Editing an antibody against an integrating conjugative element protein

An arginine stands on a helix of this target, with a glutamate about one turn away on either side. The target is an integrating conjugative element protein from Gammaproteobacteria, possibly a single domain of it, and the binder is an antibody Fv. All structures and binding outcomes here come from computer prediction, and none is measured in an experiment.

The target sequence: MPLHRSPPAWWPRPLAVGLLLVLLTGASQAETWVITDQAHPVTATGSSRVLLLDAQQHLEEQLTDALPKDPQQAQVAFQQLLQSPEGRRLQAELVKAQQDVTDAWSLGVEKIPAVVVDRQYVVYGEPDVPRALELIAKARRTR

The starting antibody: VH: EVQLVESGGGLVQPGGSLRLSCAASGFTLSDYDMSWVRQAPGKGLEWVATIGKWGVVIYYLDSVKGRFTISRDSSKNTLYLQMNSLRAEDTAVYYCAPLSSFDGGYWGQGTLVTVSS VL: DIQMTQSPSSLSASVGDRVTITCKASQNILLNLAWYQQKPGKAPKTLIYLANTLQTGVPSRFSGSGSGTDFTLTISSLQPEDFATYFCLQSDYDSPTFGQGTKVEIK

Here is the predicted structure of the unmutated complex.
Amino acid sequence: MPLHRSPPAWWPRPLAVGLLLVLLTGASQAETWVITDQAHPVTATGSSRVLLLDAQQHLEEQLTDALPKDPQQAQVAFQQLLQSPEGRRLQAELVKAQQDVTDAWSLGVEKIPAVVVDRQYVVYGEPDVPRALELIAKARRTR
Amino acid sequence: EVQLVESGGGLVQPGGSLRLSCAASGFTLSDYDMSWVRQAPGKGLEWVATIGKWGVVIYYLDSVKGRFTISRDSSKNTLYLQMNSLRAEDTAVYYCAPLSSFDGGYWGQGTLVTVSS
Amino acid sequence: DIQMTQSPSSLSASVGDRVTITCKASQNILLNLAWYQQKPGKAPKTLIYLANTLQTGVPSRFSGSGSGTDFTLTISSLQPEDFATYFCLQSDYDSPTFGQGTKVEIK
């Protein structure tokens, strides 16, 4: 998806004008965030951003379970992991986990599960995301 | 060492039900996003359902929503697909796999589901 | 949903040829793309993950490149055992989506 379009080659030169307005032509889709954790499972749609508040804890548990119990062997295995594609994935997942907590905090989410549309409309306590979206859509129509 | 074994396929009439199983060994199934993928005879791969790692988020293909249920049993390290209200277009080989663009995945050999009168 | 458009849908090439297959995503998926090989009657086999990381046990004649929306699978010198259908996949942003597949025929 291009964030802006280049004008066709035959487009008149606005310079003399020189200014090409960049139009965001992104899809007119509502932005949907689902904020939850392991204790509050949800059924989501494919177009939702999922923010898992306990993802860092789960990543740490996954790592611990994958390492040898002997501390010296565990340190060797961990160093090998850090040099691997799997280590790069772990780093990316940790960054996302931290960003998701920050984003949920910035929205002021008070309960989970939470379904948030356009950073304005929220439904709490509905684990069926399609149903939560229906409730939000209904509320938007009536304001 | 990593192994996925699907089972539970068979011949069923339209409107019937089947439960597919996928037994995993060599890894902890609940640490991965686990998916069912199907392939109709002579067709490409079609994703069916995913249960997200740690069991928090579940996704379904639109055409199976309400009819299929993905689940897992962590104590048995086994993934399930409960298929109800089966239709002829559900006929396919069903695979389980930890679909990811971040790590190499393993696929089972598949189990055939045939929905026919 | 993210659409994955794979091209060509089929191709014919001789043993020893360099073969390229492309996959285009409808939105930026960074490096989050995998390539699979499937021979008739067999389960898919992972070739490449994270766009360019070769799966253990896959011959070095296979390689992946690209980022963002445009990705390429390359077979540097086609072998008879490479006669198969190849699929791309994205799975880490949205519901998993496969390309429609590319059938590679020898000759």

Antibody residues carry H: or L: for the heavy or light chain and are numbered sequentially along each. Target residues have no prefix.

The arginine is R89. In the starting model, H:S100 and H:F102 of CDR-H3 meet it, while H:K53 lies close by in a salt bridge with E93. In CDR-H2, H:W54 rests on L52, A55, H58 and L59, and H:V56 and H:I58 make backbone hydrogen bonds with the target loop that carries V42 and A44. CDR-L3 reaches the same loop at G46 and S47.

What does H:D31→N/L:D94→M do to the starting design? The modelled interface improves greatly, and this becomes the best design so far. In CDR-H1, asparagine touches Q62 just as aspartate did. In CDR-L3, the aspartate lay against G46 and S47, hydrogen bonding to the S47 backbone, whereas methionine lies on S48 and R49. H:Y60 gains a backbone hydrogen bond with A44, and H:D62 bonds to T45 and G46. The loop seems more closely held, though neither edit can claim the credit alone.

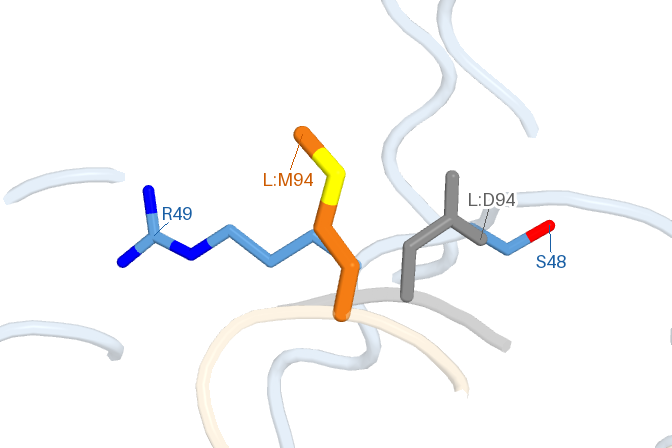
L:D94→M beside S48 and R49, with the old binder laid onto the new pose, the old side chain gray, the new one orange and target residues blue. Throughout, dashed lines are the polar contacts of just the one model drawn; the discussion ignores those that don't recur across predictions.

How does H:V56→H/H:Y59→A/L:Q27→K fare? Predicted binding is reduced. Histidine keeps the valine's backbone bond with V42 and its contact with L52, but gives up D37 and Q38. Alanine touches A44 where tyrosine reached V50, and the CDR-L1 lysine only grazes E31 where glutamine met Q29. The H:D62 bonds also go. Poorer packing along CDR-H2 is a plausible cause.

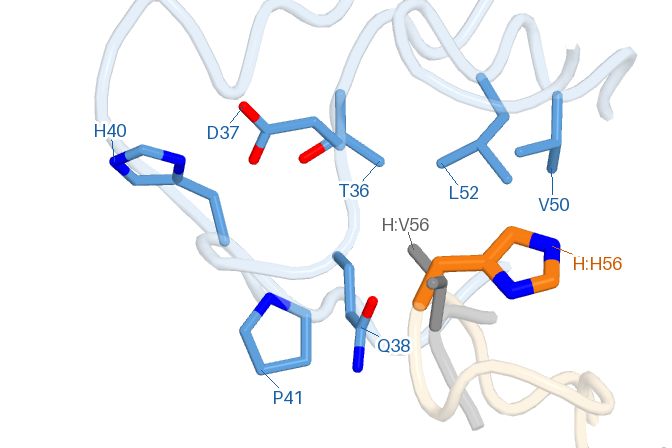
H:V56→H with D37, Q38, V50 and L52 among the surrounding target residues.

What about H:V56→L/H:F102→W? This mutant is expected to be a much weaker binder, and it has no reliable docked position. The valine sat against D37, Q38 and L52, and the phenylalanine against A92, E93 and K96. Both replacements are hydrophobic but larger, so either might crowd its site.

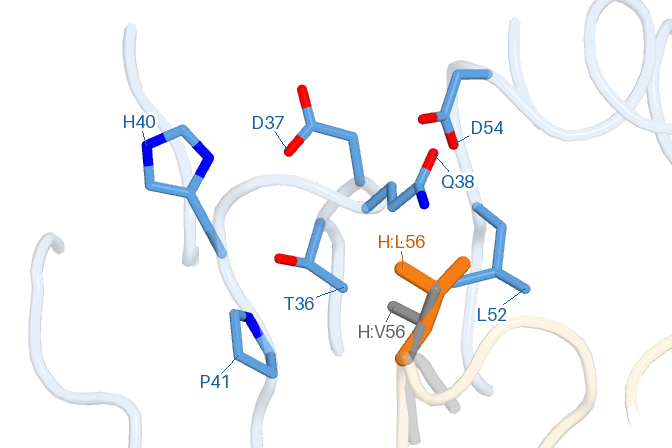
H:V56→L near D37, Q38 and L52.

How does L:M94→L compare? It underperforms in silico. Leucine keeps S48 but leaves R49 for A44, G46 and V50. Meanwhile H:Y59 loses V50, and the bonds from H:Y60 to A44 and H:D62 to T45 disappear. The branched side chain may intrude where the heavy chain holds the loop.

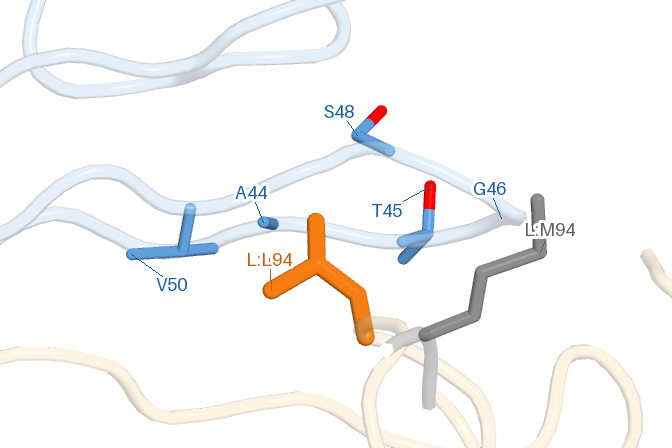
L:M94→L with A44, G46, S48 and V50, the old binder laid onto the new pose.

What happens with H:S101→Y in CDR-H3? The modelled interface deteriorates. Serine had no consistent contact, and tyrosine only brushes R89. The antibody shifts, picking up contacts with T45 and P85 but losing H:Y32 on R89, H:Y59 on V50 and the H:Y60 bond with A44. Here the ring seems to gain too little to pay for the move.

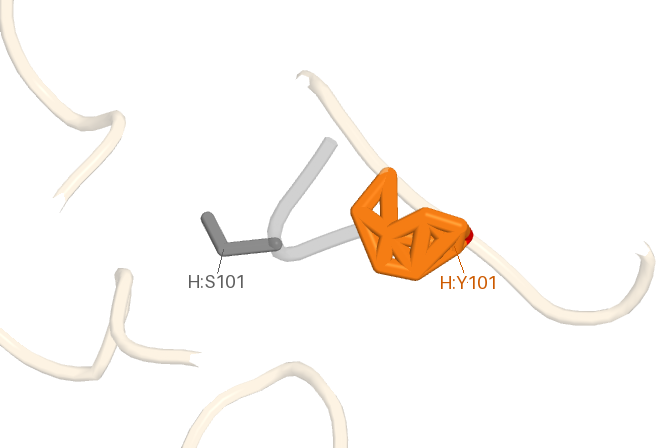
H:S101→Y, with the old binder laid onto the new pose and no target residue close enough to draw.

What does H:Y32→K bring to CDR-H1? It is expected to hurt. Tyrosine lay against R89, but lysine finds no lasting partner, and the hydrogen bond from H:S100 to R89 is among those lost. An aromatic ring is a good neighbour for arginine's flat, charged end, which a second positive charge would probably repel.

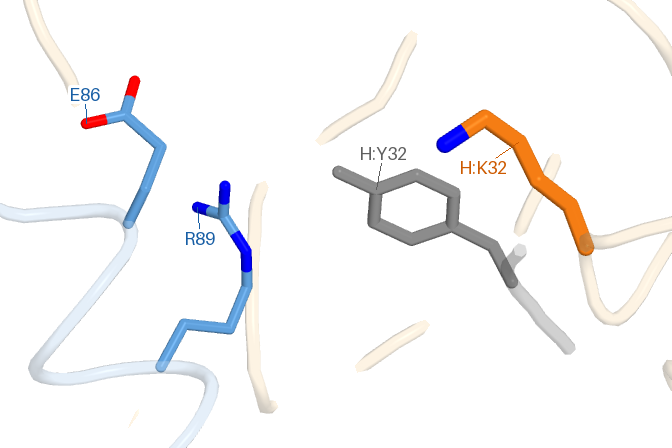
H:Y32→K near E86 and R89.

And L:M94→E? Predicted binding is reduced. Glutamate touches S48 and R49 as methionine did, without forming a salt bridge to R49. Elsewhere, H:S100 loses its bond to R89, and L:D1 its bond to the S47 backbone. The local contacts do not explain the result, although a long, uncharged side chain may suit this spot better.

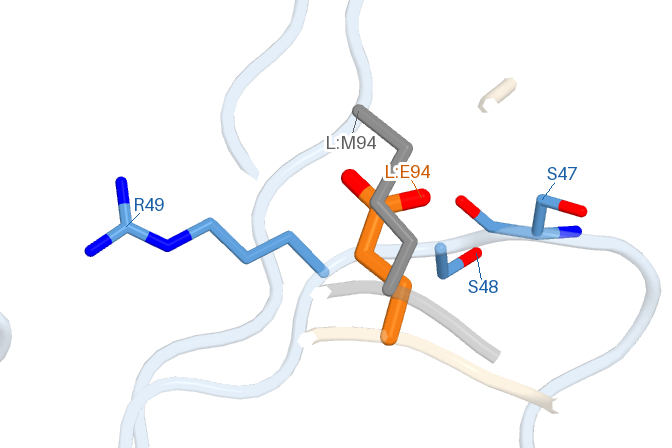
L:M94→E beside S47, S48 and R49.

What comes of H:V56→I/H:S101→Y/L:L31→D? The mutant outperforms in silico and becomes the best design so far. Isoleucine keeps all the valine's contacts, and H:Y101 now rests properly on R89. Position L:31 in CDR-L1 has no stable contact before or after. The pose shifts: H:Y32 leaves R89, H:Y59 moves from V50 to T45, and H:Y60 loses its A44 bond. New hydrogen bonds join the H:W54 backbone to Q38 and L:N32 to R89.

The same tyrosine was unfavorable alone, so its value appears to depend on its companions. The new aspartate might make the surroundings more welcoming to R89, but that is not tested separately.

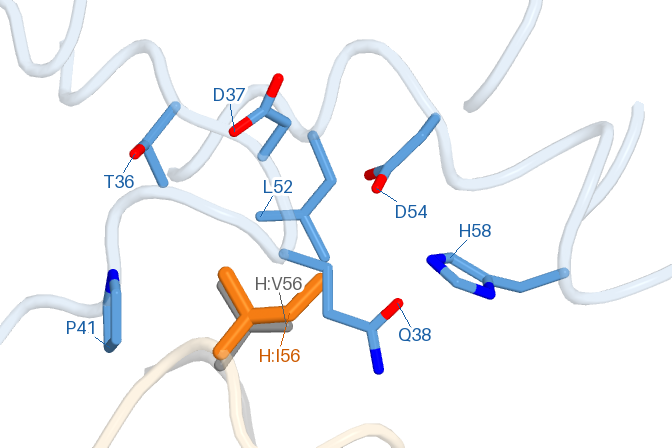
H:V56→I among D37, Q38, L52 and H58.

How does the model respond to H:W54→S/H:G55→N/L:Y49→F? The modelled interface deteriorates sharply, and no dependable pose remains. Serine cannot cover the L52, A55, H58 and L59 patch as tryptophan did. The glycine, which just brushed P41, may allow a tight turn in CDR-H2, and phenylalanine lacks the hydroxyl with which framework L:Y49 could bond to E86. Losing tryptophan is the likeliest cause, but all three could contribute.

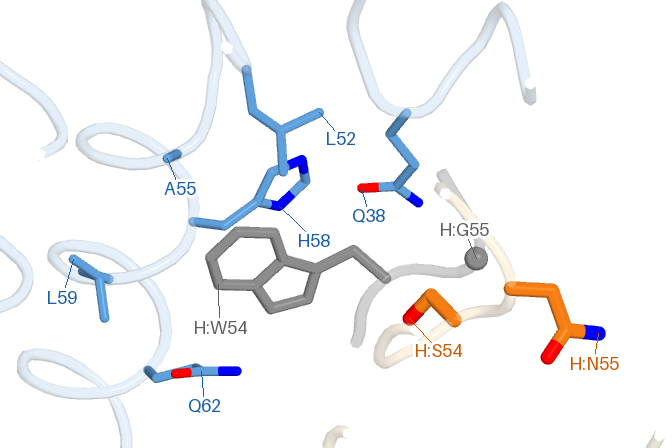
H:W54→S/H:G55→N with Q38, L52, A55, H58, L59 and Q62.

What does L:S95→P do in CDR-L3? Predicted binding is improved, and the proline joins the best design so far. Like serine, it only skims G46. H:F102 gains E86, while L:T53 leaves P85 and L:M94 leaves G46. These changes hardly explain the gain; proline may stiffen the loop in a useful shape.

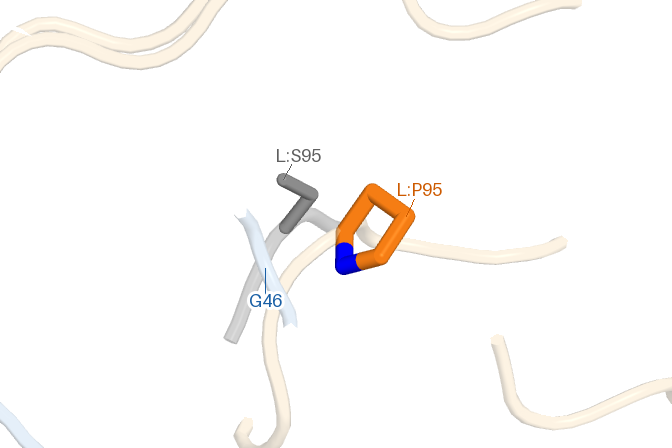
L:S95→P beside G46.

Where does H:Y32→S/H:I56→V/H:V57→S lead? It is expected to hurt considerably. Neither residue at H:32 engages the target, and valine keeps the isoleucine's contacts, though the H:W54 bond to Q38 is lost. At H:57, serine still touches V50 but no longer V42. A small polar group is probably a poor substitute against these two hydrophobic valines.

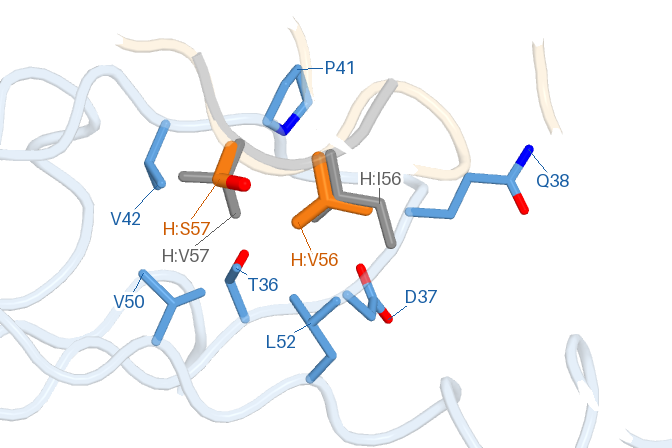
H:I56→V/H:V57→S with Q38, V42, V50 and L52 among the target residues drawn.

What about H:I56→F? The mutant is expected to be a far weaker binder. Phenylalanine retains D37, Q38, L52 and the V42 backbone bond, and also reaches H58. Elsewhere, H:D103 comes close to the like-charged E86. The ring may be too bulky, displacing the antibody despite its added contact. Histidine and leucine here also appeared in poorer mutants, which suggests a preference for compact, beta-branched side chains.

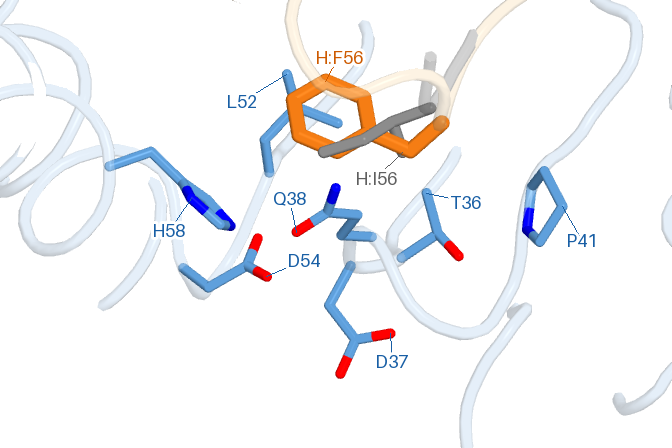
H:I56→F among D37, Q38, L52 and H58.

How does H:N31→D/H:Y59→P turn out? Predicted binding is greatly reduced, with no trustworthy placement on the target. Asparagine had touched Q62, and tyrosine A44 and T45. The starting design docked with aspartate at H:31, so suspicion falls on proline, which could distort the backbone right beside the hydrogen bonds made by H:I58.

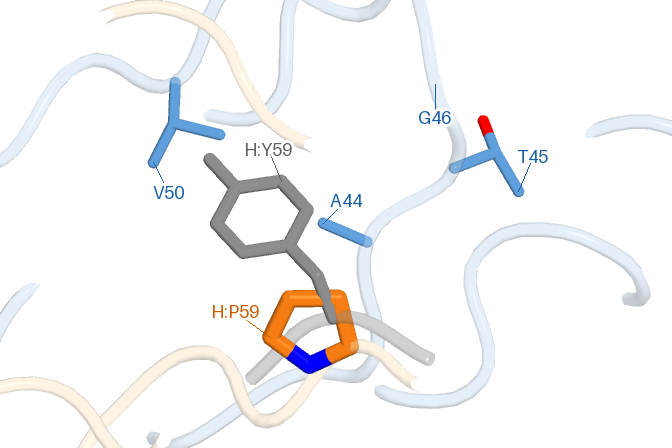
H:Y59→P near A44, T45, G46 and V50.

What is the effect of H:Y32→M/H:I56→V? Predicted binding is essentially unchanged, and the best design so far stays. Methionine, like tyrosine in this pose, makes no regular contact. Valine matches the isoleucine's contacts, and the H:W54 bond to Q38 again disappears. Since these changes are tolerated, H:V57→S looks more responsible for the earlier drop, although that mutant also differed at H:32.

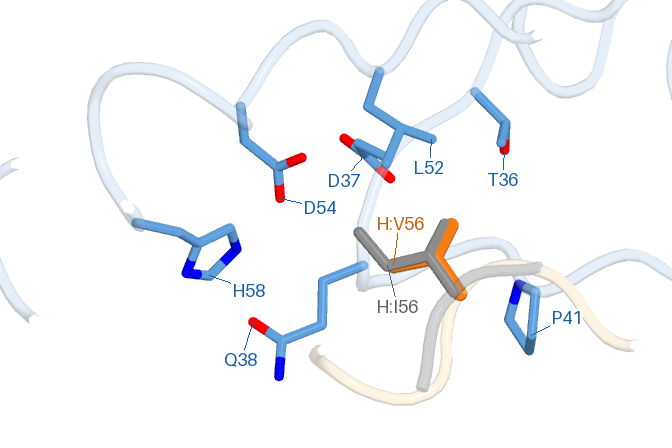
H:I56→V among D37, Q38, L52 and H58.

And H:V57→M/H:Y59→I/H:F102→R? It underperforms badly in silico, leaving no convincing pose to inspect. The original residues lay on V42 and V50, on A44 and T45, and on E86 and R89, respectively. The first two edits reshape the surface facing the target loop, and arginine, though it could pair with E86, risks repelling R89. Their effects cannot be separated.

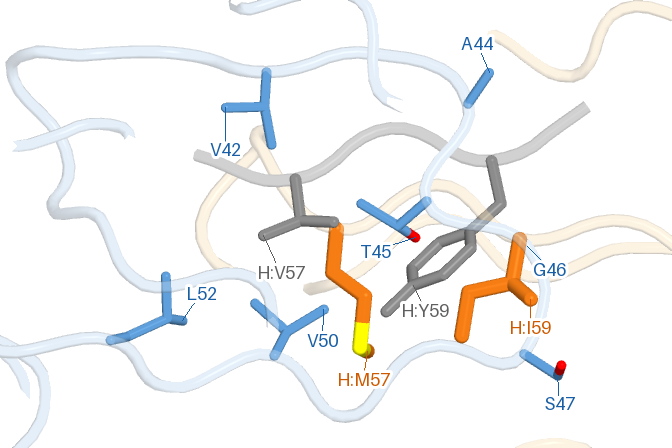
H:V57→M/H:Y59→I with V42, A44, T45 and V50 among the target residues drawn.

The best design overall carries H:D31→N/H:V56→I/H:S101→Y and L:L31→D/L:D94→M/L:S95→P. It is expected to be a much stronger binder than the start, although its modelled interface is only moderately certain.

Its sequence: VH: EVQLVESGGGLVQPGGSLRLSCAASGFTLSNYDMSWVRQAPGKGLEWVATIGKWGIVIYYLDSVKGRFTISRDSSKNTLYLQMNSLRAEDTAVYYCAPLSYFDGGYWGQGTLVTVSS VL: DIQMTQSPSSLSASVGDRVTITCKASQNILDNLAWYQQKPGKAPKTLIYLANTLQTGVPSRFSGSGSGTDFTLTISSLQPEDFATYFCLQSDYMPPTFGQGTKVEIK

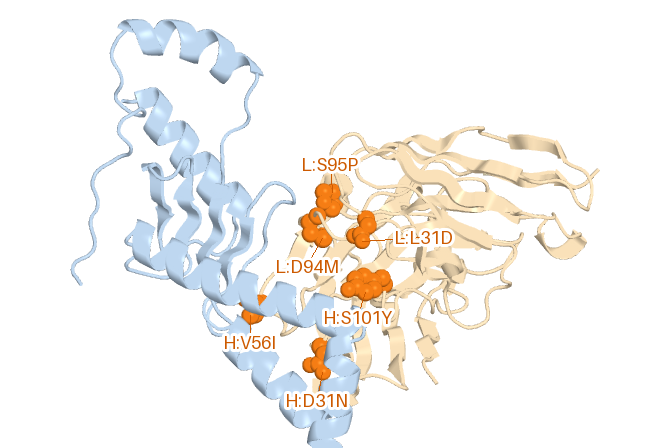
The whole final complex, with the target pale blue, the binder pale orange and side chains that differ from the start as orange spheres.

The predictions favor an interface built on CDR-H2, with backbone hydrogen bonds from H:56 and H:58 to V42 and A44. Around these, the target appears to want a large aromatic at H:54 over L52, A55, H58 and L59, isoleucine or valine at H:56, a small hydrophobic residue at H:57 against V42 and V50, and tyrosine at H:59 along the loop. In CDR-L3, methionine at L:94 beats leucine and glutamate, and proline at L:95 beats serine.

Around R89, the predictions favor a hydrogen bond from H:S100 and aromatic packing from H:F102 and H:Y101, the latter also bonding to the P85 backbone but favored only in combination with other edits. H:K53 and H:K65 add salt bridges to E93 and D128. The changes to avoid are extra bulk at H:56, new positive charge facing R89 and, on the less certain evidence of combined edits, a small side chain at H:54, a polar one at H:57 or proline at H:59.